# Mutating a nanobody against a bacterial sulfurtransferase

Target sulfurtransferase: MHTHPAVDKEGYLRELADWNEEVAEYLAQQENIKLNASHWEVINLLRNFYRRHQASPATRALINLVKRELGTKKGRSVYLMKLFRGSPAKTANKIAGLPKPDNCI

Starting nanobody, numbered sequentially along the chain: EVQLVESGGGVVQPGGSLRLSCAASGFTSSPYAMYWYRQAAGIERELIASIGIAGRAAYVDSVKGRFTISRDNSENTMYLQMNSLRAEDTGLYYCAAFAVDGGPPYRYYWGQGTLVTVSS

Modelled complex:
């Protein structure tokens, strides 16, 4: 990692165009997460969602997206919390280099 | 028309090696991400490895250190080098691509699978 990306005080990437796979690893490291293939399945879906909707999915939308694309076993909050800890929508969108999801509870 | 064609499966003894290939054709650009999945009899299809367009590989714990995923974007081909094979690695191995074939949205595209049998 040659340079650290610019992030805000909550750890979200300030310039979305700076994101790449190496930046994703750095952002995950700041959350004490080592990305494996299962994380990348979700990260890639999130970035596609943002491309289509210009919005970061909040918890319910994330669960429904994962359920639709990866199946009901993975489309559960328990599965996503295992991957991304207690605030999976916030953490997953942060690692995906996307803005903080609105009204994330 | 979009196609993913796996090859390289076969029968091998425990401790042996195999190299799988997945040739992708018909996409308008290189797939954004590619994956290997496998499915053993009586078990759900499981993700084992991923690779992004820039070549960054990632694995699930059960194969890490034994399997290596790679891709050649100029040939639109993905590979899985499998070393130190075990009986529990037996299954049908599927290539998947997260890609577009003419315009958004990105979708998952699947191959038909190649069979790997690890037995003595």
């Amino acid at each position: 990692m040659h340079t650290h990306p610019a992030v805000d005080k909550e750890g979200y990437l300030r310039e979305l165009a700076d994101w790449n796979e190496e930046v994703a690893e750095y952002l995950a490291q700041q959350e004490n997460i080592k990305l494996n293939a299962s994380h990348w399945e979700v990260i890639n879906l999130l970035r596609n969602f943002y491309r289509r909707h210009q919005a970061s999915p909040a918890t319910r939308a994330l669960i429904n997206l994962v359920k639709r694309e990866l199946g009901t076993k993975k489309g559960r909050s328990v599965y996503l919390m295992k991957l991304f800890r207690g605030s999976p929508a916030k953490t997953a969108n942060k690692i995906a280099g996307l803005p903080k999801p609105d009204n994330c509870i | 028309e979009v196609q993913l064609v796996e090859s390289g499966g076969g029968v091998v003894q425990p401790g042996g090696s195999l190299r799988l290939s997945c040739a992708a054709s018909g996409f308008t650009s290189s797939p954004y991400a590619m994956y290997w999945y496998r499915q053993a009899a009586g078990i759900e299809r499981e993700l084992i490895a991923s690779i992004g367009i820039a070549g960054r590989a990632a694995y699930v714990d059960s194969v890490k250190g034994r399997f290596t995923i790679s891709r050649d974007n100029s040939e639109n081909t993905m590979y899985l080098q499998m070393n130190s094979l075990r009986a529990e690695d037996t299954g049908l191995y599927y290539c998947a691509a997260f890609a577009v074939d003419g315009g958004p949205p990105y979708r998952y595209y699947w191959g038909q699978g190649t069979l790997v049998t690890v037995s003595s």

All structures and effects here were predicted by a model, and none was checked by experiment.

## CDR2 and the surface around target A37

Round 1 introduced Y59->L, which was predicted to be strongly deleterious. In CDR2, Y59 had formed a backbone-to-backbone hydrogen bond with target A37, and the mutant could not be placed reliably on the target. Leucine has the same backbone groups, so that bond alone did not explain the result.

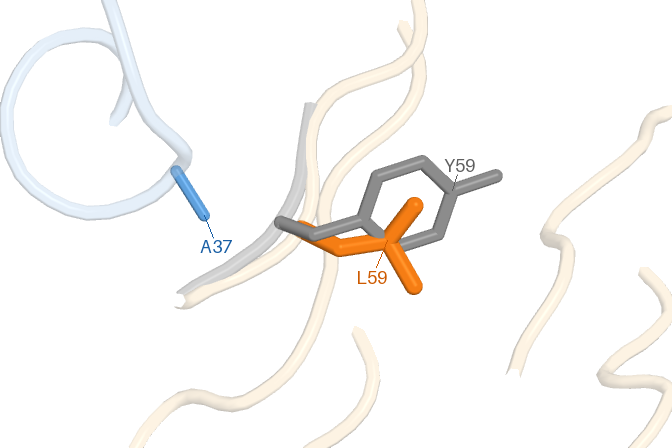
Y59->L overlaid on the parent's pose, with the old side chain gray, the new one orange and target A37 blue. The close-ups each come from a single predicted structure, whose polar contacts are dashed; a bond that most other predictions lack is treated as absent in the text.

Round 2 paired A58->L in CDR2 with F98->Q in CDR3, and the prediction was strongly deleterious. A58 had rested against target N36, and F98 against target N44, L45 and N48. No credible complex emerged. Crowding at position 58 or loss of the broad aromatic face at 98 could have been responsible.

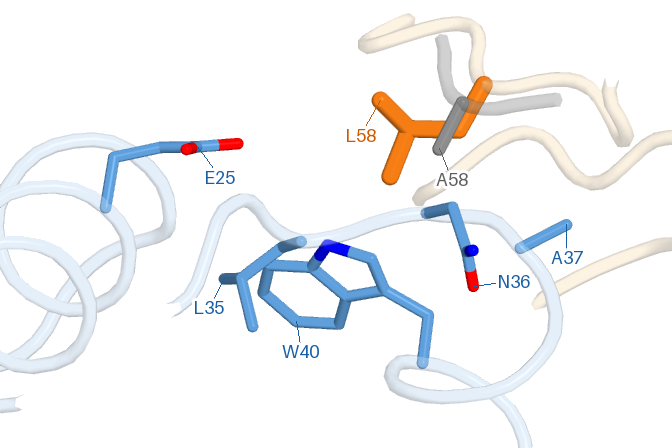
A58->L beside target L35, N36, A37 and W40.

In round 3, the CDR2 mutation S50->L was predicted to be strongly deleterious. The small serine had sat against target A37, whereas leucine left the binding mode uncertain. Its branched shape may have fitted that spot poorly.

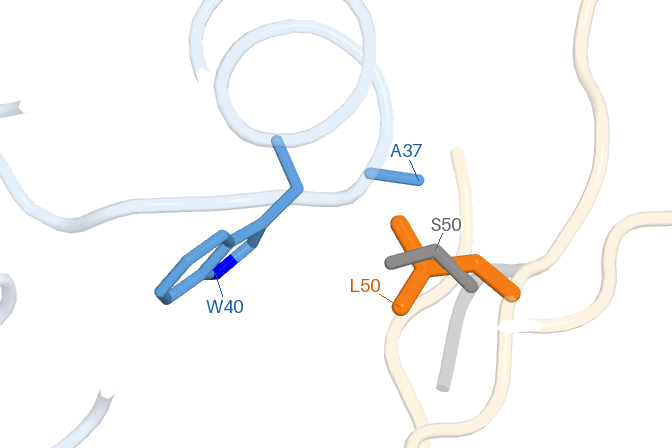
S50->L with target A37 and W40.

Round 4 combined S50->W and Y59->W, a pair predicted to be deleterious. W50 reached beyond target A37 to E21 and W40, so bulk alone seemed not to exclude a residue there. W59 lost the backbone bond to target A37, and binder Y32 came away from target N44. The starting design remained the parent.

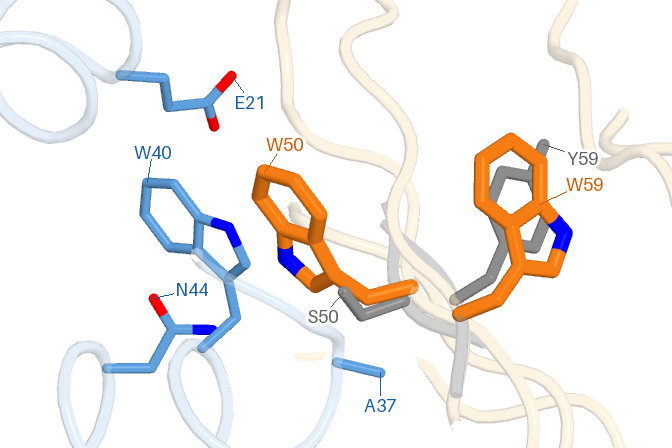
S50->W and Y59->W with target E21, A37, W40 and N44.

## The loops around target E21

Round 5 brought A33->D in CDR1 and A54->R in CDR2, together predicted to be strongly deleterious. The alanines had only grazed target N44 and E21, respectively. Although arginine could in principle pair with that glutamate, the mutant had no dependable placement, and the cause stayed unclear.

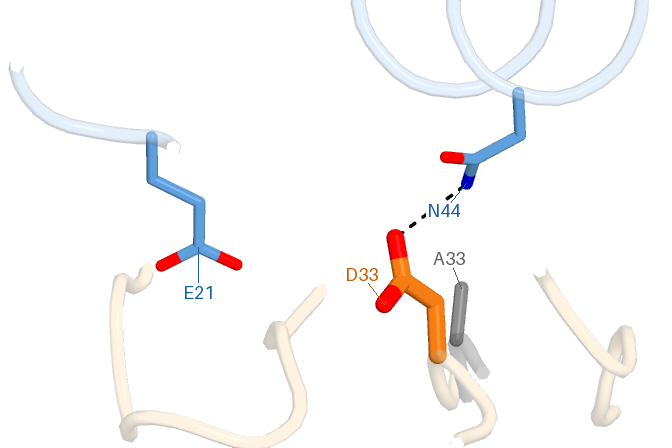
A33->D near target E21 and N44.

For round 6, R56->I in CDR2, the prediction was strongly beneficial. Arginine had lain along target E21, E22 and E25. Isoleucine touched only E21, keeping the backbone hydrogen bond to it, and binder A54 now packed there too. Despite the acidic surroundings, a compact nonpolar residue may have seated the loop better than a flexible cation. This mutant became the parent.

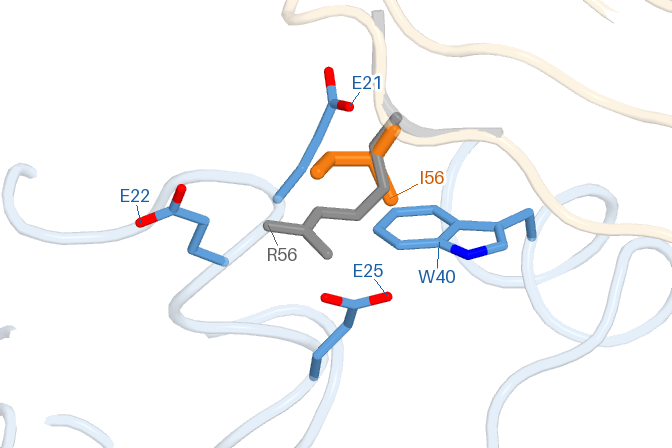
R56->I with target E21, E22, E25 and W40.

Round 7 joined A54->N with Y108->H in CDR3 and was predicted to be strongly deleterious. A54 had packed against target E21 and bonded to it through the backbone, while Y108 had leaned on target L70. The complex became uncertain. The smaller, more polar histidine may have covered that leucine poorly, though its effect was not isolated.

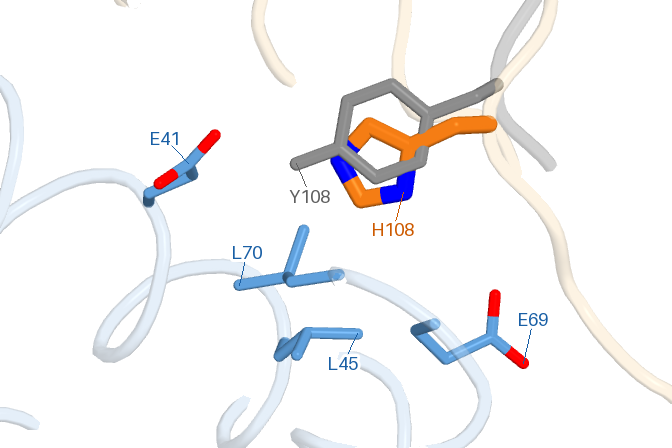
Y108->H with target E41, L45, E69 and L70.

The CDR2 mutation G52->R, in round 8, was predicted to be strongly deleterious. Glycine had just brushed target E21, and arginine gave no convincing arrangement despite its complementary charge. The loop probably needed glycine's small size or backbone freedom.

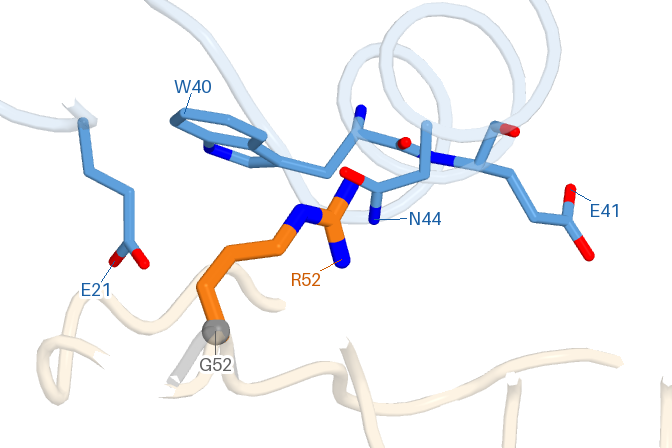
G52->R overlaid on the parent's pose, with target E21, W40, E41 and N44.

## CDR1, CDR3 and the helix carrying target N44

Round 9 made Y32->I in CDR1 and Y59->S in CDR2, with a strongly deleterious predicted effect. Y32 had packed against target N44 and hydrogen-bonded to R47, but isoleucine hardly reached the target. S59 lost the backbone bond to target A37, and binder A54 stopped packing against target E21. Tyrosine at 59 may have helped position its own backbone, since no replacement clearly preserved that bond.

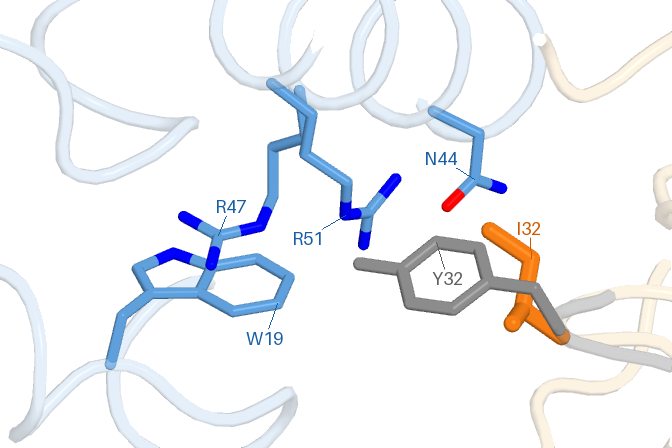
Y32->I with target W19, N44, R47 and R51.

In round 10, the CDR3 neighbours P105->G and Y106->L were predicted to be beneficial together. Glycine largely gave up proline's contact with target R52. Leucine kept tyrosine's packing against target N48 and R51 and added a backbone hydrogen bond to N48. A more flexible loop may have allowed that bond. Both mutations were carried forward.

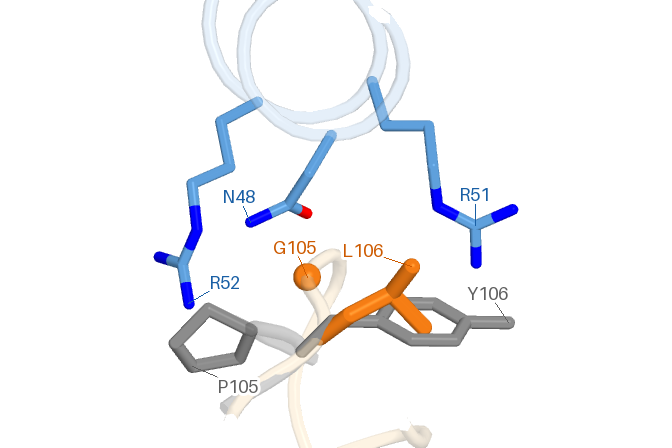
P105->G and Y106->L with target N48, R51 and R52.

Round 11 tested Y35->S in CDR1, which was predicted to be strongly deleterious. Tyrosine had lain against target E41 and hydrogen-bonded to target N44. The mutant lacked a reliable binding mode, plausibly because serine offered no ring and held its hydroxyl too far back.

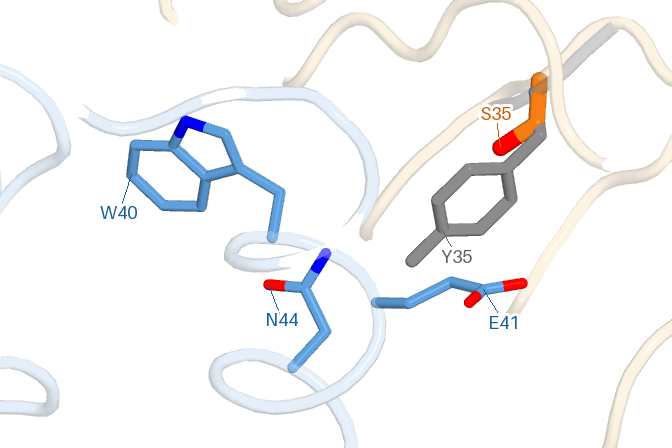
Y35->S overlaid on the parent's pose, with target W40, E41 and N44.

## CDR2 beside target N20 and E21

A54->E, in round 12, was predicted to be neutral. Glutamate retained alanine's contacts with target E21, added a hydrogen bond to that residue's backbone and packed against target N20. It also brought a negative charge close to E21, which may have cancelled the gains. The parent kept alanine.

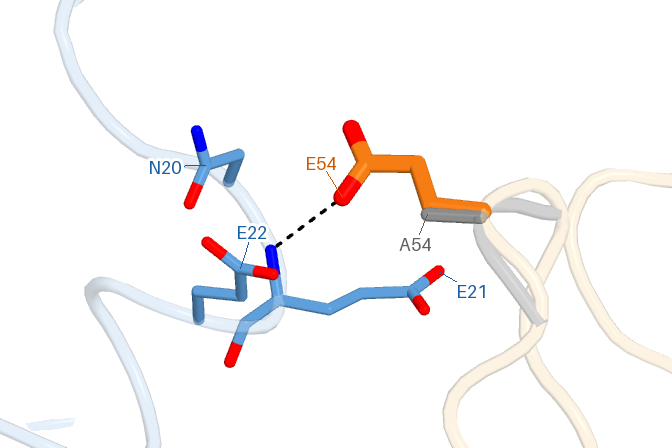
A54->E with target N20, E21 and E22.

## The loops along the target's helical face

Round 13 combined A33->S and Y108->E, and the pair was predicted to be strongly deleterious. A33 had scarcely met target N44, while Y108 had covered target L70. No trustworthy complex resulted. As with histidine earlier, a more polar residue at 108 may have suited that leucine poorly, but serine could also have contributed.

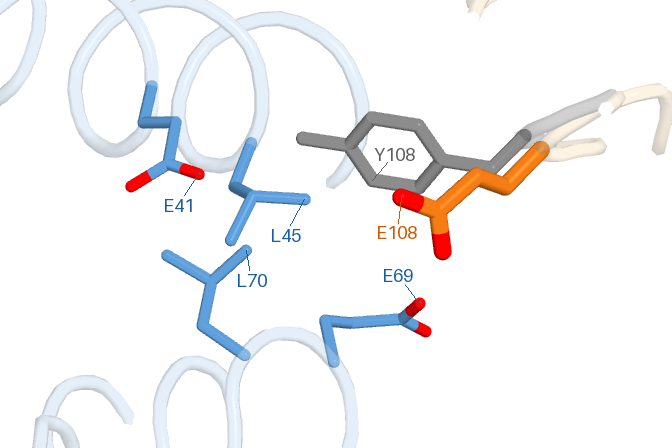
Y108->E overlaid on the parent's pose, with target E41, L45, E69 and L70.

Round 14 coupled A33->V with the reversion L106->Y, for a beneficial prediction. Valine packed against target N44, which alanine had only skimmed. Y106 made no lasting target contact; instead, binder V100 formed a backbone bond to target N48 and packed against R51, and binder D101 formed a salt bridge with R51.

Meanwhile, binder Y32 lost its contacts with target N44 and R47, and I56 lost its backbone bond to target E21. The valine contact and an apparent rearrangement of CDR3 may have outweighed those losses. Both mutations entered the parent.

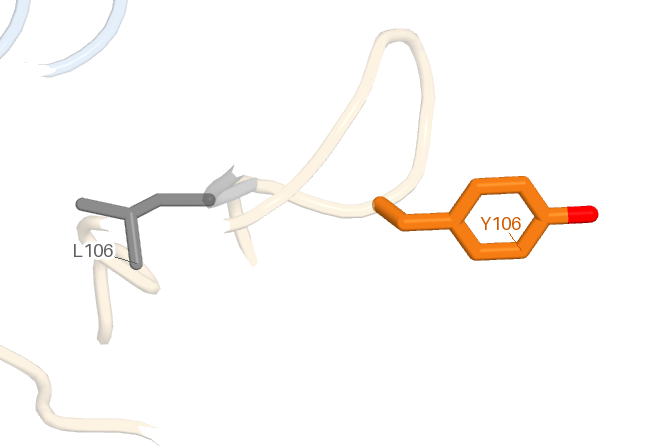
L106->Y with the previous binder overlaid on the new pose and no target residue near enough to draw.

In round 15, Y35->F and the CDR3 mutation G103->T were predicted to be strongly deleterious. Phenylalanine lacked the hydroxyl that had bonded to target N44, and threonine replaced a glycine that lightly touched target R52. The mutant could not be placed with confidence. Either the missing bond or a stiffer loop could have accounted for this.

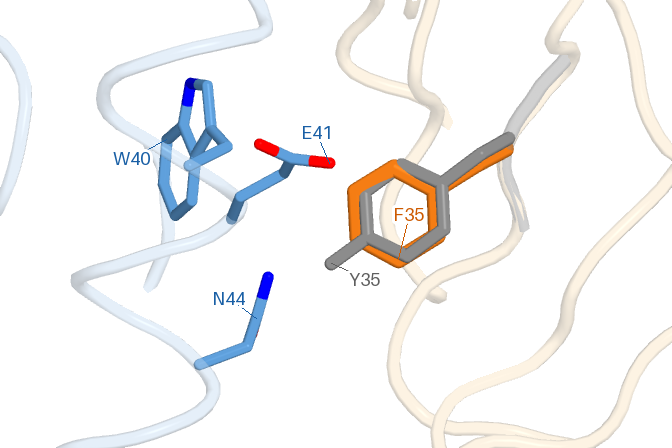
Y35->F with target W40, E41 and N44.

Round 16 introduced V33->I and, in CDR2, I53->L, a combination predicted to be deleterious. Position 33 still packed against target N44, and position 53 kept its backbone bond to target E21, so the local contacts offered no explanation. Farther away, binder R107 lost its hydrogen bond to target N48, perhaps through a small shift in seating.

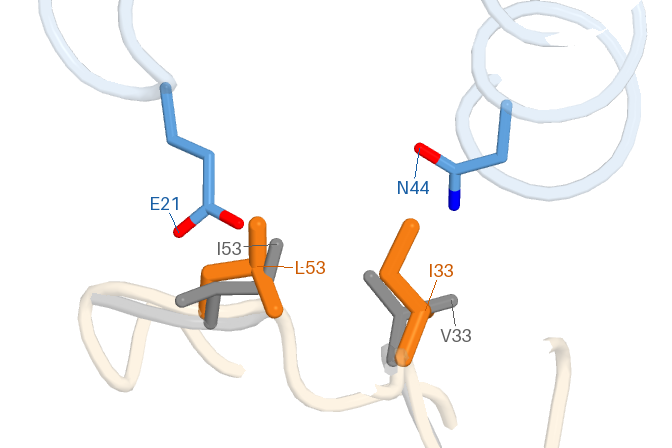
V33->I and I53->L with target E21 and N44.

Round 17 paired V33->A with R107->E in CDR3 and was predicted to be deleterious. Alanine largely withdrew from target N44. R107 had packed against and hydrogen-bonded to target N48 and formed a salt bridge with target E69, despite lying near the target's positive R52 and R68. Glutamate found no stable partner among them.

Binder A99 gained a backbone bond to target N48, and binder V100 shifted its packing from target R51 to N44, apparently without compensating. Neither mutation was kept.

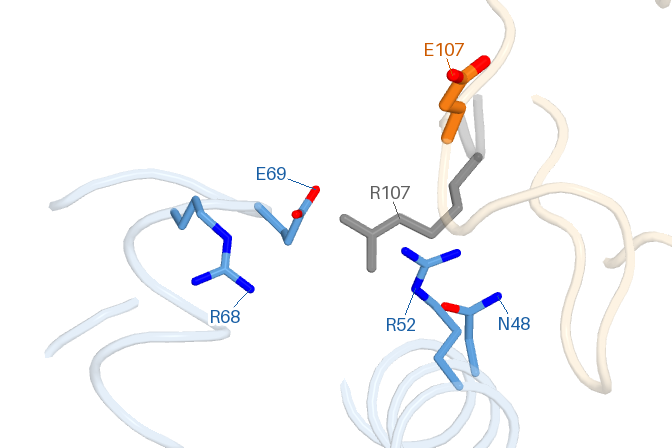
R107->E with target N48, R52, R68 and E69.

## The whole interface

The best design came from round 14 and carried A33->V, R56->I and P105->G. Relative to the start, this set was predicted to be strongly beneficial, and its interface was modelled with confidence.

Final nanobody: EVQLVESGGGVVQPGGSLRLSCAASGFTSSPYVMYWYRQAAGIERELIASIGIAGIAAYVDSVKGRFTISRDNSENTMYLQMNSLRAEDTGLYYCAAFAVDGGPGYRYYWGQGTLVTVSS

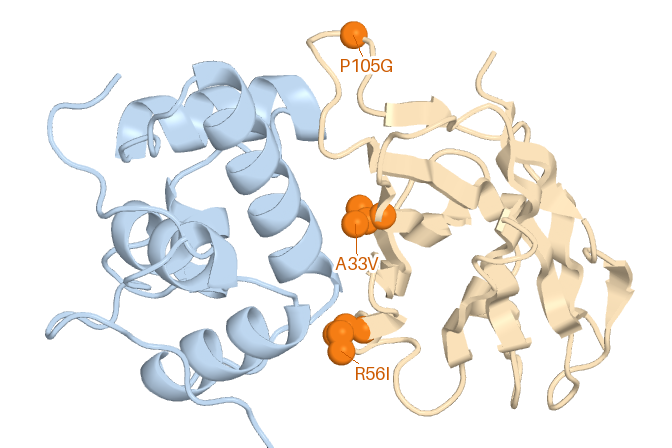
The final complex, with the target pale blue, the binder pale orange and side chains that differ from the start as orange spheres.

The predictions favored a binder that covered the target's helices with aromatic side chains: Y35 at target E41 and N44, F98 across N44, L45 and N48, and Y108 on L70. Unmutated framework residues added contacts, with binder Y37 and L47 at target E41 and binder E44 paired with target K73.

Near target E21, they favored a compact CDR2 offering backbone hydrogen bonds, with glycine at 52 and isoleucine at 56, the only gain traced to a single mutation. Beside target A37, serine at 50 and tyrosine at 59 were preferred. Paired mutations pointed less directly to valine at 33, glycine at 105 and arginine at 107, with CDR3 bonding to target N48 and forming salt bridges to target R51 and E69.

The predictions argued against replacing binder Y35 or Y59 and, less certainly, against more polar residues at 33, 98 or 108. They also discouraged choosing a residue by charge alone: arginine at 52 or 56 was disfavored even beside the target's glutamates.